Researcher: A glutamate on a helix of our target, a YciI family protein, sits where the nanobody's CDR1 and CDR2 loops meet.

The target sequence is: MFVVNLSYKKPISEIEKQIEAHRAFLDIYYKGGYFLASGAKNPRNGSIILVNSKIKRDTLEKILLEDPFSIEGIADYEIIEFVPSKYAAILADSI

The starting nanobody is: QVQLQQSGGGLVQAGGSLRLSCAASGRTDDVYIVGWFRQAPGKEREFVGGIRLIDSATTYADSVRGRFTISRDDAKATVYLQMNSLKPEDTAVYYCATLSPSSTGNRLRVKKIWGQGTQVTVSS

This is the structural model for those sequences.
């Protein structure tokens, strides 16, 4: 599985200009069954994308280049990979 | 490394159309996205639109959506930017670029290779 940690590099006003395009990007990979959850951090200095193990790291790197936030330099991305050793039963088919 | 050669710019009246070309040569096997960017005088370079080479899916900045169209010709290794309904605010130097991932540790980076740029001037 992957945790993608986005850290914003630009003020909220610049983020808001691209937010619809960013959400449209996320929807593609929600529909593909790769993205499990995403949301703003608290405090809102970035966001998290939770990605299943169905894709490889190098594929995920390519996918993240499609994000308007990546193209426009709005966020820095950190990709943290882990193998779930424990998980809730409801997640068994998603991880 | 890939090299990008641009053509098709010039002077056009408002409401007019232009097609820009971005021809690739050299090694292209690492190219994932071809993007179009523009830079007006005194402004930062901004994204205009891009095409994903695996399936030709396109994206556009809100300012050009519905007016600009990106297409490709694989036989010529060329990506096009069709610009319709041009406005004076579209006046800029237009650049194509290849985009690919370049990672260091856990951190994702975007490697960009730029074309030489072409001037588009839209008169009122």
């Amino acid at each position: 599985m992957f945790v993608v940690n986005l850290s914003y590099k630009k003020p909220i006003s610049e983020i808001e200009k691209q937010i619809e395009a960013h959400r449209a990007f996320l929807d593609i990979y929600y529909k593909g069954g790769y993205f499990l959850a995403s949301g703003a951090k608290n405090p809102r200095n970035g966001s998290i994308i939770l990605v299943n193990s169905k894709i490889k790291r190098d594929t995920l790197e390519k996918i993240l280049l499609e994000d308007p936030f990546s193209i426009e330099g709005i966020a820095d991305y950190e990709i943290i990979e882990f193998v779930p050793s424990k998980y809730a039963a409801i997640l068994a088919d998603s991880i | 490394q890939v090299q990008l050669q641009q053509s098709g710019g010039g002077l056009v009246q408002a409401g007019g159309s232009l097609r820009l070309s971005c021809a690739a040569s050299g090694r292209t096997d690492d190219v994932y996205i071809v993007g179009w960017f523009r830079q007006a005088p005194g402004k930062e370079r901004e994204f205009v639109g891009g095409i994903r080479l695996i399936d030709s899916a396109t994206t556009y900045a809100d300012s050009v959506r519905g007016r600009f169209t990106i297409s490709r010709d694989d036989a010529k290794a060329t990506v096009y930017l069709q610009m319709n309904s041009l406005k004076p605010e579209d006046t800029a130097v237009y650049y194509c670029a290849t985009l690919s991932p370049s990672s260091t540790g856990n951190r994702l980076r975007v490697k960009k290779i730029w074309g030489q740029g072409t001037q588009v001037t839209v008169s009122s």

What surrounds that glutamate?

Modeller: Every structure and outcome here is a computational prediction, with no experimental measurement behind it. Numbering runs sequentially along each chain, without an antibody scheme. The glutamate is target Glu66, met by binder Tyr32, Ile33 and Arg52. Nearby, the binder's framework residues Phe37 and Phe47 cover target Ile71. CDR3 lies across target Glu61 and Leu65 and pairs with the backbone of a target strand at Tyr77 and Ile79. Each step is compared with the baseline, the best design so far.

Researcher: What does N106W in CDR3 do?

Modeller: It ranks far worse. Binder Asn106 rests against target Ile79, and their backbones share a hydrogen bond. The tryptophan variant has no reliable pose, so crowding beside the strand is only a possible explanation.

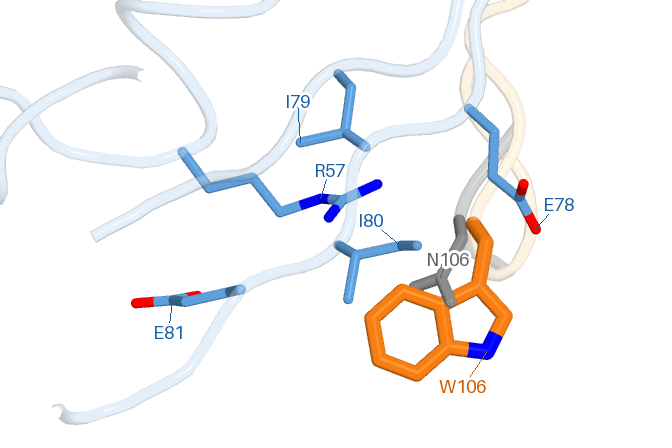
N106W beside target Glu78, Ile79 and Ile80, with the old side chain gray, the new one orange and target residues blue. Dashes in these pictures mark polar contacts in a single prediction; the text follows the consensus of the predictions, so the two can differ.

Researcher: And I33V/R52H, across CDR1 and CDR2?

Modeller: Predicted binding is weaker. Binder Val33 keeps target Leu65 but no longer reaches Glu66. Binder His52 hydrogen-bonds to target Glu66, whereas arginine forms a salt bridge there and a hydrogen bond to target Tyr29. Binder Asp55 also ends up near Glu66, where like charges may repel. Neither mutation can be blamed alone.

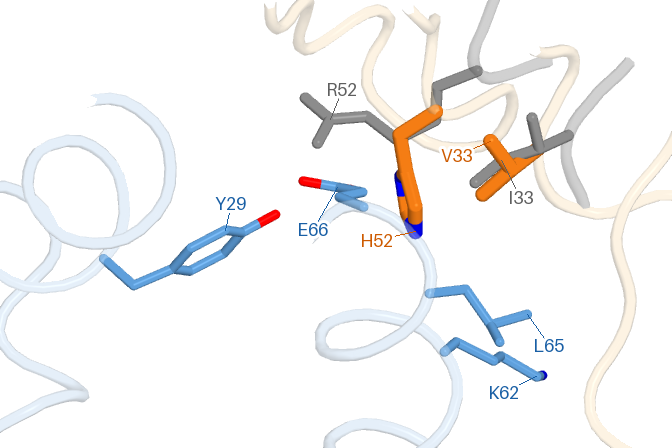
I33V/R52H with target Tyr29, Leu65 and Glu66.

Researcher: How does L99Y/S103N in CDR3 fare?

Modeller: The pair is predicted to diminish binding sharply. In the baseline, binder Leu99 grazes target Leu65 and Ile71, and binder Ser103 hydrogen-bonds to target Glu61. Both replacements are larger and might fit poorly, but the variant cannot be placed with confidence.

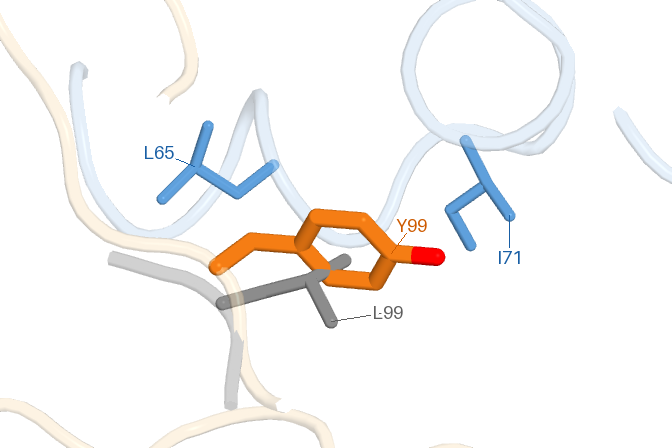
L99Y with target Leu65 and Ile71.

Researcher: What about Y32L in CDR1?

Modeller: That ranks worse. Binder Tyr32 lies against target Lys62 and Glu66 and hydrogen-bonds to the glutamate. Leucine touches target Lys62 and Leu65 instead, while binder Leu108 loses its Leu65 contact. A plausible cost is that leucine offers Glu66 no polar partner.

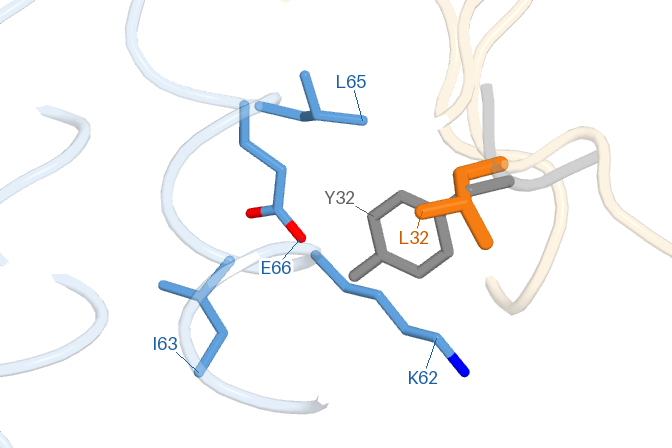
Y32L with target Lys62, Leu65 and Glu66.

Researcher: What happens with P101I in CDR3?

Modeller: It is predicted to destabilize the complex. The compact ring of binder Pro101 sits against target Glu61 and Leu65. Branched isoleucine may be too bulky so close to the helix, though there is no dependable pose to check.

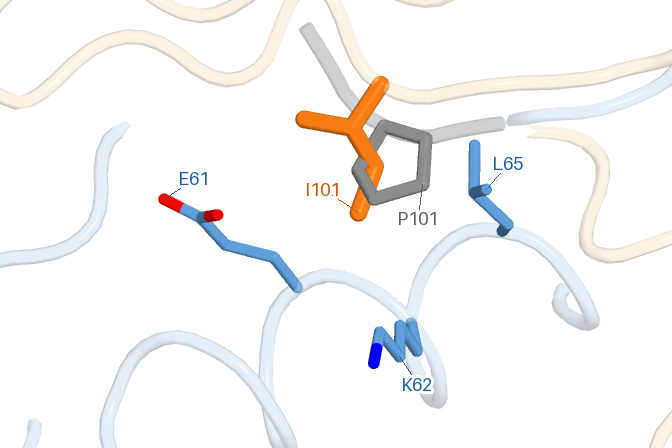
P101I with target Glu61, Lys62 and Leu65.

Researcher: And L108E, further along that loop?

Modeller: Predicted binding is much weaker. Binder Leu108 nestles among target Glu61, Leu64, Leu65 and Tyr77, pairing with the Tyr77 backbone. The variant's placement is uncertain, but a carboxylate would probably be costly in a largely nonpolar patch that already borders an acid.

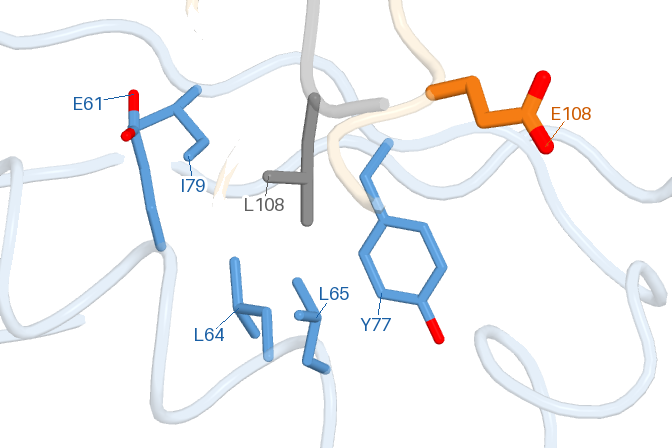
L108E laid onto the earlier design's pose, with target Glu61, Leu64, Leu65 and Tyr77.

Researcher: How does the CDR3 pair P101M/R107I compare?

Modeller: It ranks worse, so the starting design remains the baseline. Methionine replaces the proline beside target Glu61 and Leu65, and isoleucine replaces an arginine that only brushes target Asp76 and Tyr77. Bulk at binder position 101 could again matter, but with two mutations and no trustworthy pose, the cause stays open.

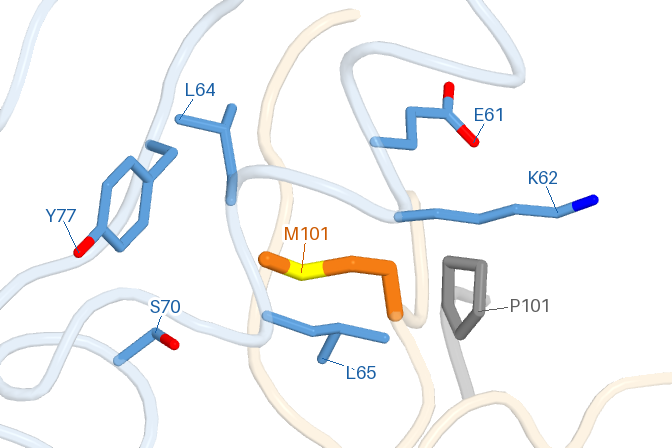
P101M with target Glu61, Leu64, Leu65 and Tyr77.

Researcher: What does Y32R in CDR1 do?

Modeller: It is predicted to boost binding and becomes the baseline. Binder Arg32 still lies along target Lys62 and Glu66, but now forms a salt bridge with Glu66, and binder Asp30 gains one with Lys62. This matching of opposite charges probably helps. Other contacts shift too: binder Ile33 moves from target Leu65 to Ile71, binder Arg52 reaches target Phe25, and binder Phe47 gives up its contact with target Ile71 and its backbone hydrogen bond to Glu72.

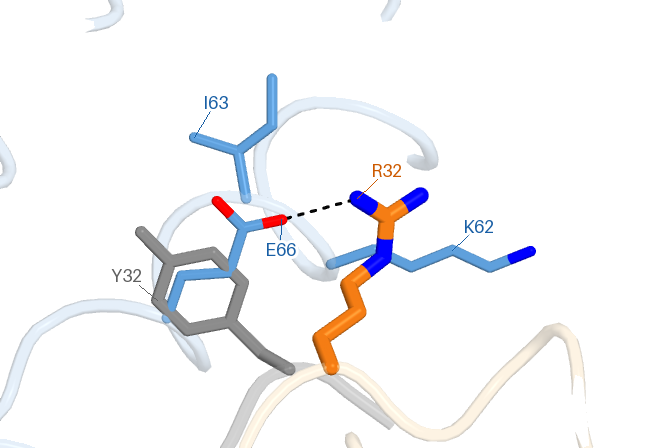
Y32R with target Lys62, Ile63 and Glu66, the old binder laid onto the new pose.

Researcher: With Arg32 in place, what about G35S/R52K?

Modeller: Predicted binding weakens. In this baseline, binder Arg52 spreads across target Phe25, Ile28 and Glu66, while lysine scarcely reaches Glu66. Binder Ser35 in CDR1 makes no lasting contact where glycine skims target Ile71. Binder Phe37 and Phe47 also lose target Ile71 and Glu72, respectively, and new contacts around target Glu61 and Lys62 apparently do not compensate. Lysine lacks arginine's broad, flat end, which may matter, though the serine could contribute.

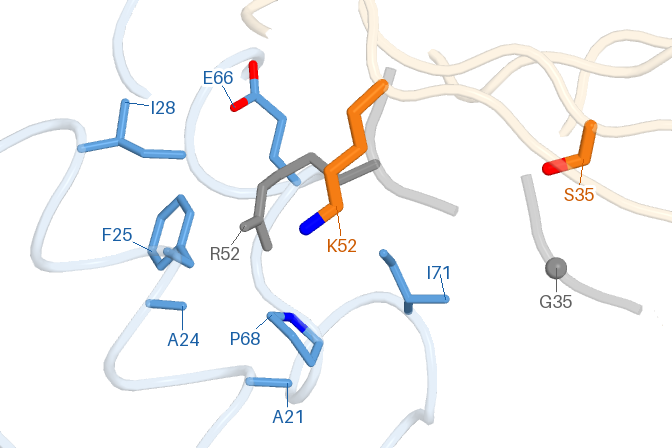
G35S/R52K with target Phe25, Ile28, Glu66 and Ile71.

Researcher: And R32Y/S100G?

Modeller: Predicted binding is essentially unchanged, and the baseline stays. Binder Tyr32 hydrogen-bonds to target Glu66 and touches Leu65. The salt bridges from binder positions 30 and 32 disappear, but binder Arg52 gains one with Glu66, so the exchanges may balance. In CDR3, binder residue 100 only grazes target Leu65 as either serine or glycine.

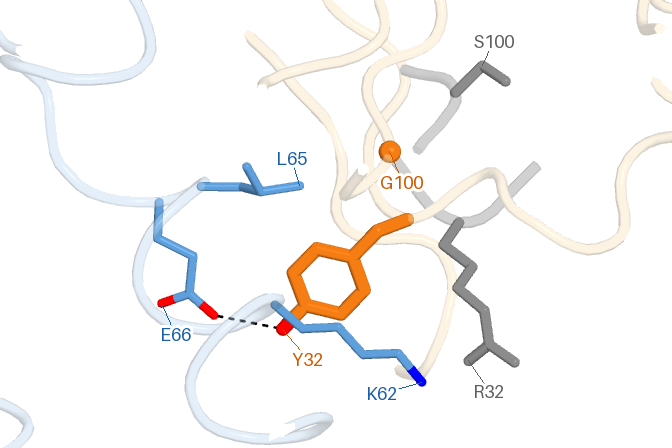
R32Y/S100G with target Lys62, Leu65 and Glu66, the old binder laid onto the new pose.

Researcher: How does V31I/I33V in CDR1 fare?

Modeller: This step ranks better, and both mutations are carried forward. The contacts do not explain why: binder residue 31 has no persistent target partner before or after, and binder residue 33 rests on target Ile71 in both designs.

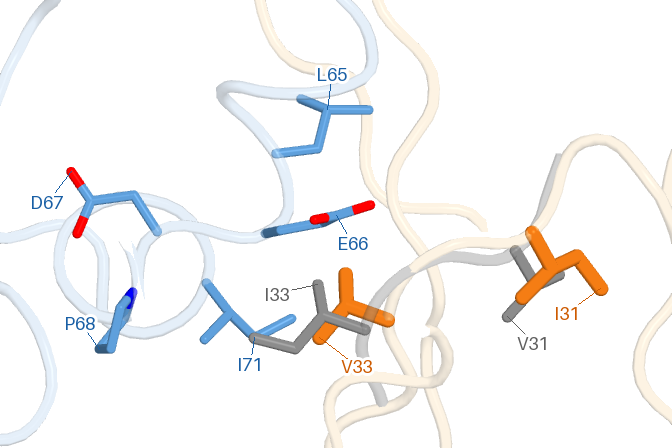
V31I/I33V with target Leu65, Glu66 and Ile71.

Researcher: What does R32Y do alone on this baseline?

Modeller: It is predicted to destabilize the complex greatly. Binder Tyr32 touches target Lys62 and Leu65, but arginine's salt bridge to target Glu66 is lost with no hydrogen bond in its place. That may explain the contrast with R32Y/S100G, although the designs also differ at binder positions 31, 33 and 100.

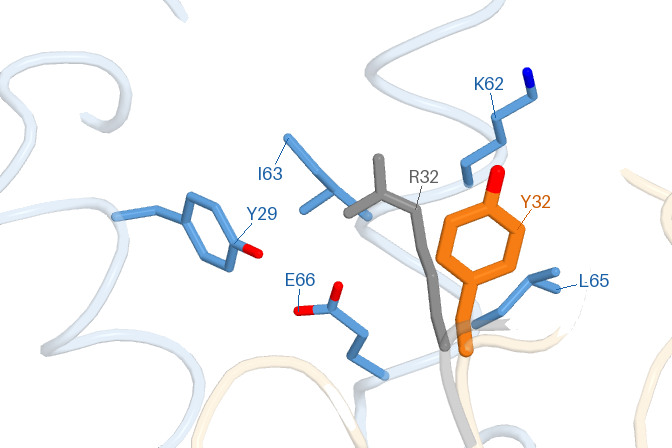
R32Y with target Lys62, Leu65 and Glu66.

Researcher: What about P101A in CDR3?

Modeller: Predicted binding is stronger, and Ala101 joins the baseline. The binder's proline at this stage contacts only target Leu65, while alanine meets both Glu61 and Leu65. Binder Asn106 also shifts from target Glu78 to Ile80. Given the isoleucine and methionine results, a small side chain may let the loop settle against the helix.

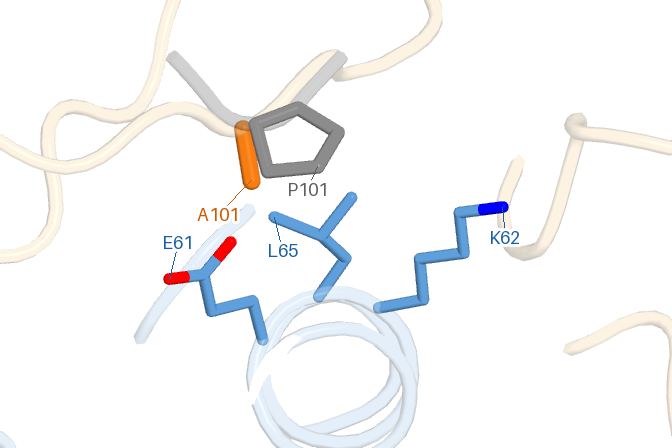
P101A with target Glu61, Lys62 and Leu65.

Researcher: And R52T/L99N, across CDR2 and CDR3?

Modeller: That ranks far worse. Binder Thr52 keeps target Glu66 but loses Phe25 and Ile28. Binder Asn99 stays against target Leu65 and Ile71 and hydrogen-bonds to Ser70, while binder Phe47 loses Ile71. Shorter reach at 52 and a polar amide between nonpolar side chains could both be costly, and this step cannot separate them.

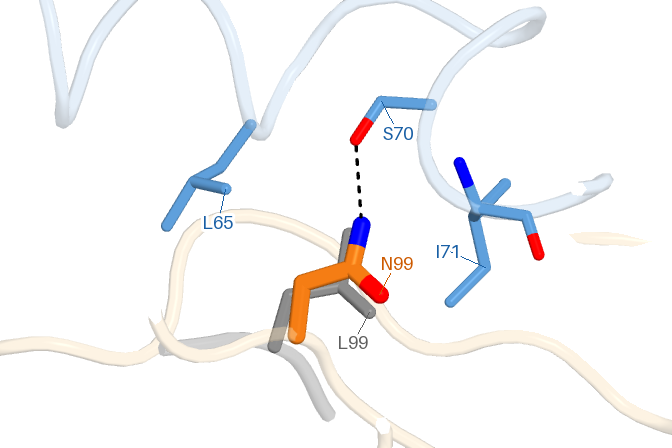
L99N with target Leu65, Ser70 and Ile71.

Researcher: What happens with D55V in CDR2?

Modeller: The mutation is predicted to diminish binding. Binder Val55 settles onto target Ile28, which aspartate hardly reaches. However, binder Arg52 and Ile54 both lose Ile28, and binder Ala101 loses target Glu61. The new hydrophobic contact seems to displace existing ones.

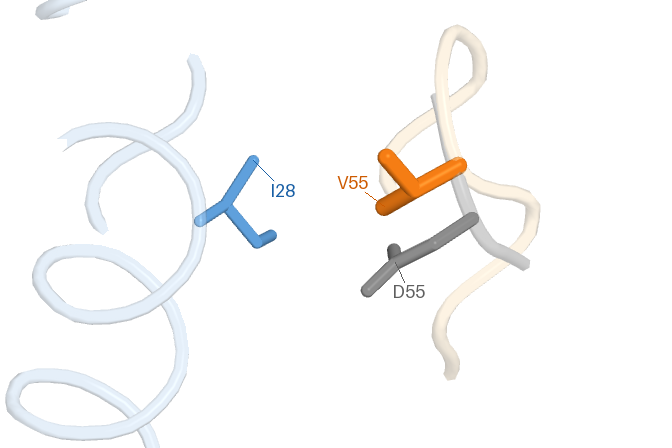
D55V with target Ile28.

Researcher: How does V33I/R52K compare?

Modeller: Predicted binding is far weaker. Binder Ile33 sits more fully on target Ile71 than valine does in this baseline. Binder Lys52, though, loses target Ile28 and only skims Phe25 and Glu66, and binder Phe47 loses target Glu72. Positive charge alone may be insufficient at 52, but the change at 33 could share the blame.

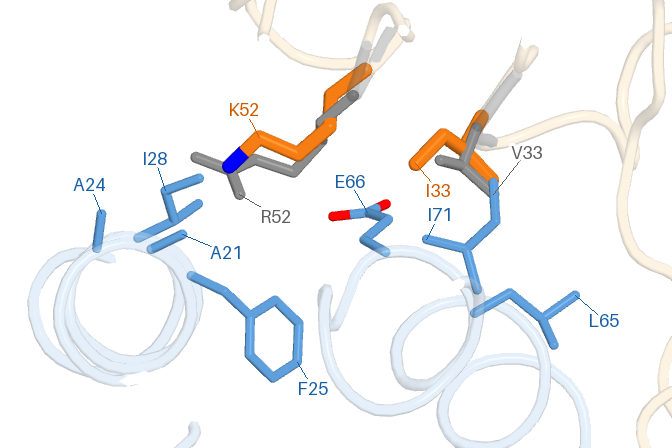
V33I/R52K with target Phe25, Ile28, Glu66 and Ile71.

Researcher: And S100P/N106T in CDR3?

Modeller: It ranks much worse. Binder Thr106 keeps the backbone bond to target Ile79 and adds a hydrogen bond to Glu78, but no longer lies against Ile79 and Ile80. Binder Pro100, like serine, just brushes target Leu65. Contacts are traded elsewhere, with binder Phe47, Ile54 and Val110 losing target Ile71, Ile28 and Leu65, respectively. Either rigid proline or branched threonine might reshape the loop.

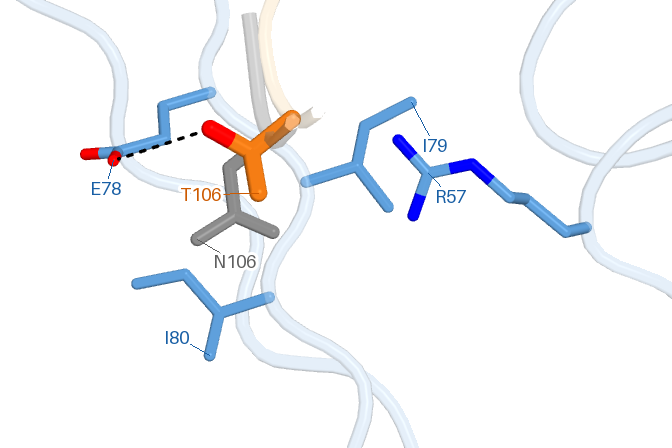
N106T with target Glu78, Ile79 and Ile80.

Researcher: Which design comes out best overall?

Modeller: The one carrying V31I/Y32R/I33V/P101A. It ranks far better than the start, and its interface is predicted with confidence.

Its sequence is: QVQLQQSGGGLVQAGGSLRLSCAASGRTDDIRVVGWFRQAPGKEREFVGGIRLIDSATTYADSVRGRFTISRDDAKATVYLQMNSLKPEDTAVYYCATLSASSTGNRLRVKKIWGQGTQVTVSS

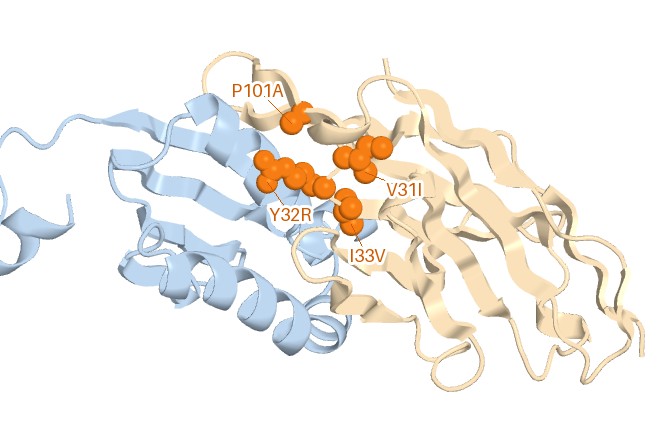
The whole final complex, with the target pale blue, the binder pale orange and the side chains changed by V31I/Y32R/I33V/P101A as orange spheres.

Researcher: So what does this target want from a binder?

Modeller: The predictions favor complementary charges beside a nonpolar patch. Binder Arg32 and Asp30 pair with target Glu66 and Lys62, while binder Arg52 spans target Phe25, Ile28 and Glu66. Every step replacing Arg52 ranks worse, though each includes another mutation. Hydrophobic binder residues Phe37, Phe47, Leu99, Leu108 and Val110 together cover target Leu64, Leu65, Ile71 and Tyr77. In CDR3, the predictions favor a small alanine at 101, with Asn106 and Leu108 retained for backbone pairing with the target strand. Binder Ile31 and Val33 are favored as a pair, for no clear structural reason.

On the binder, they argue against bulk at 101 or 106, an acid at 108, a residue at 32 that leaves target Glu66 unengaged, and a hydrophobic side chain at 55 that competes with its neighbors for target Ile28.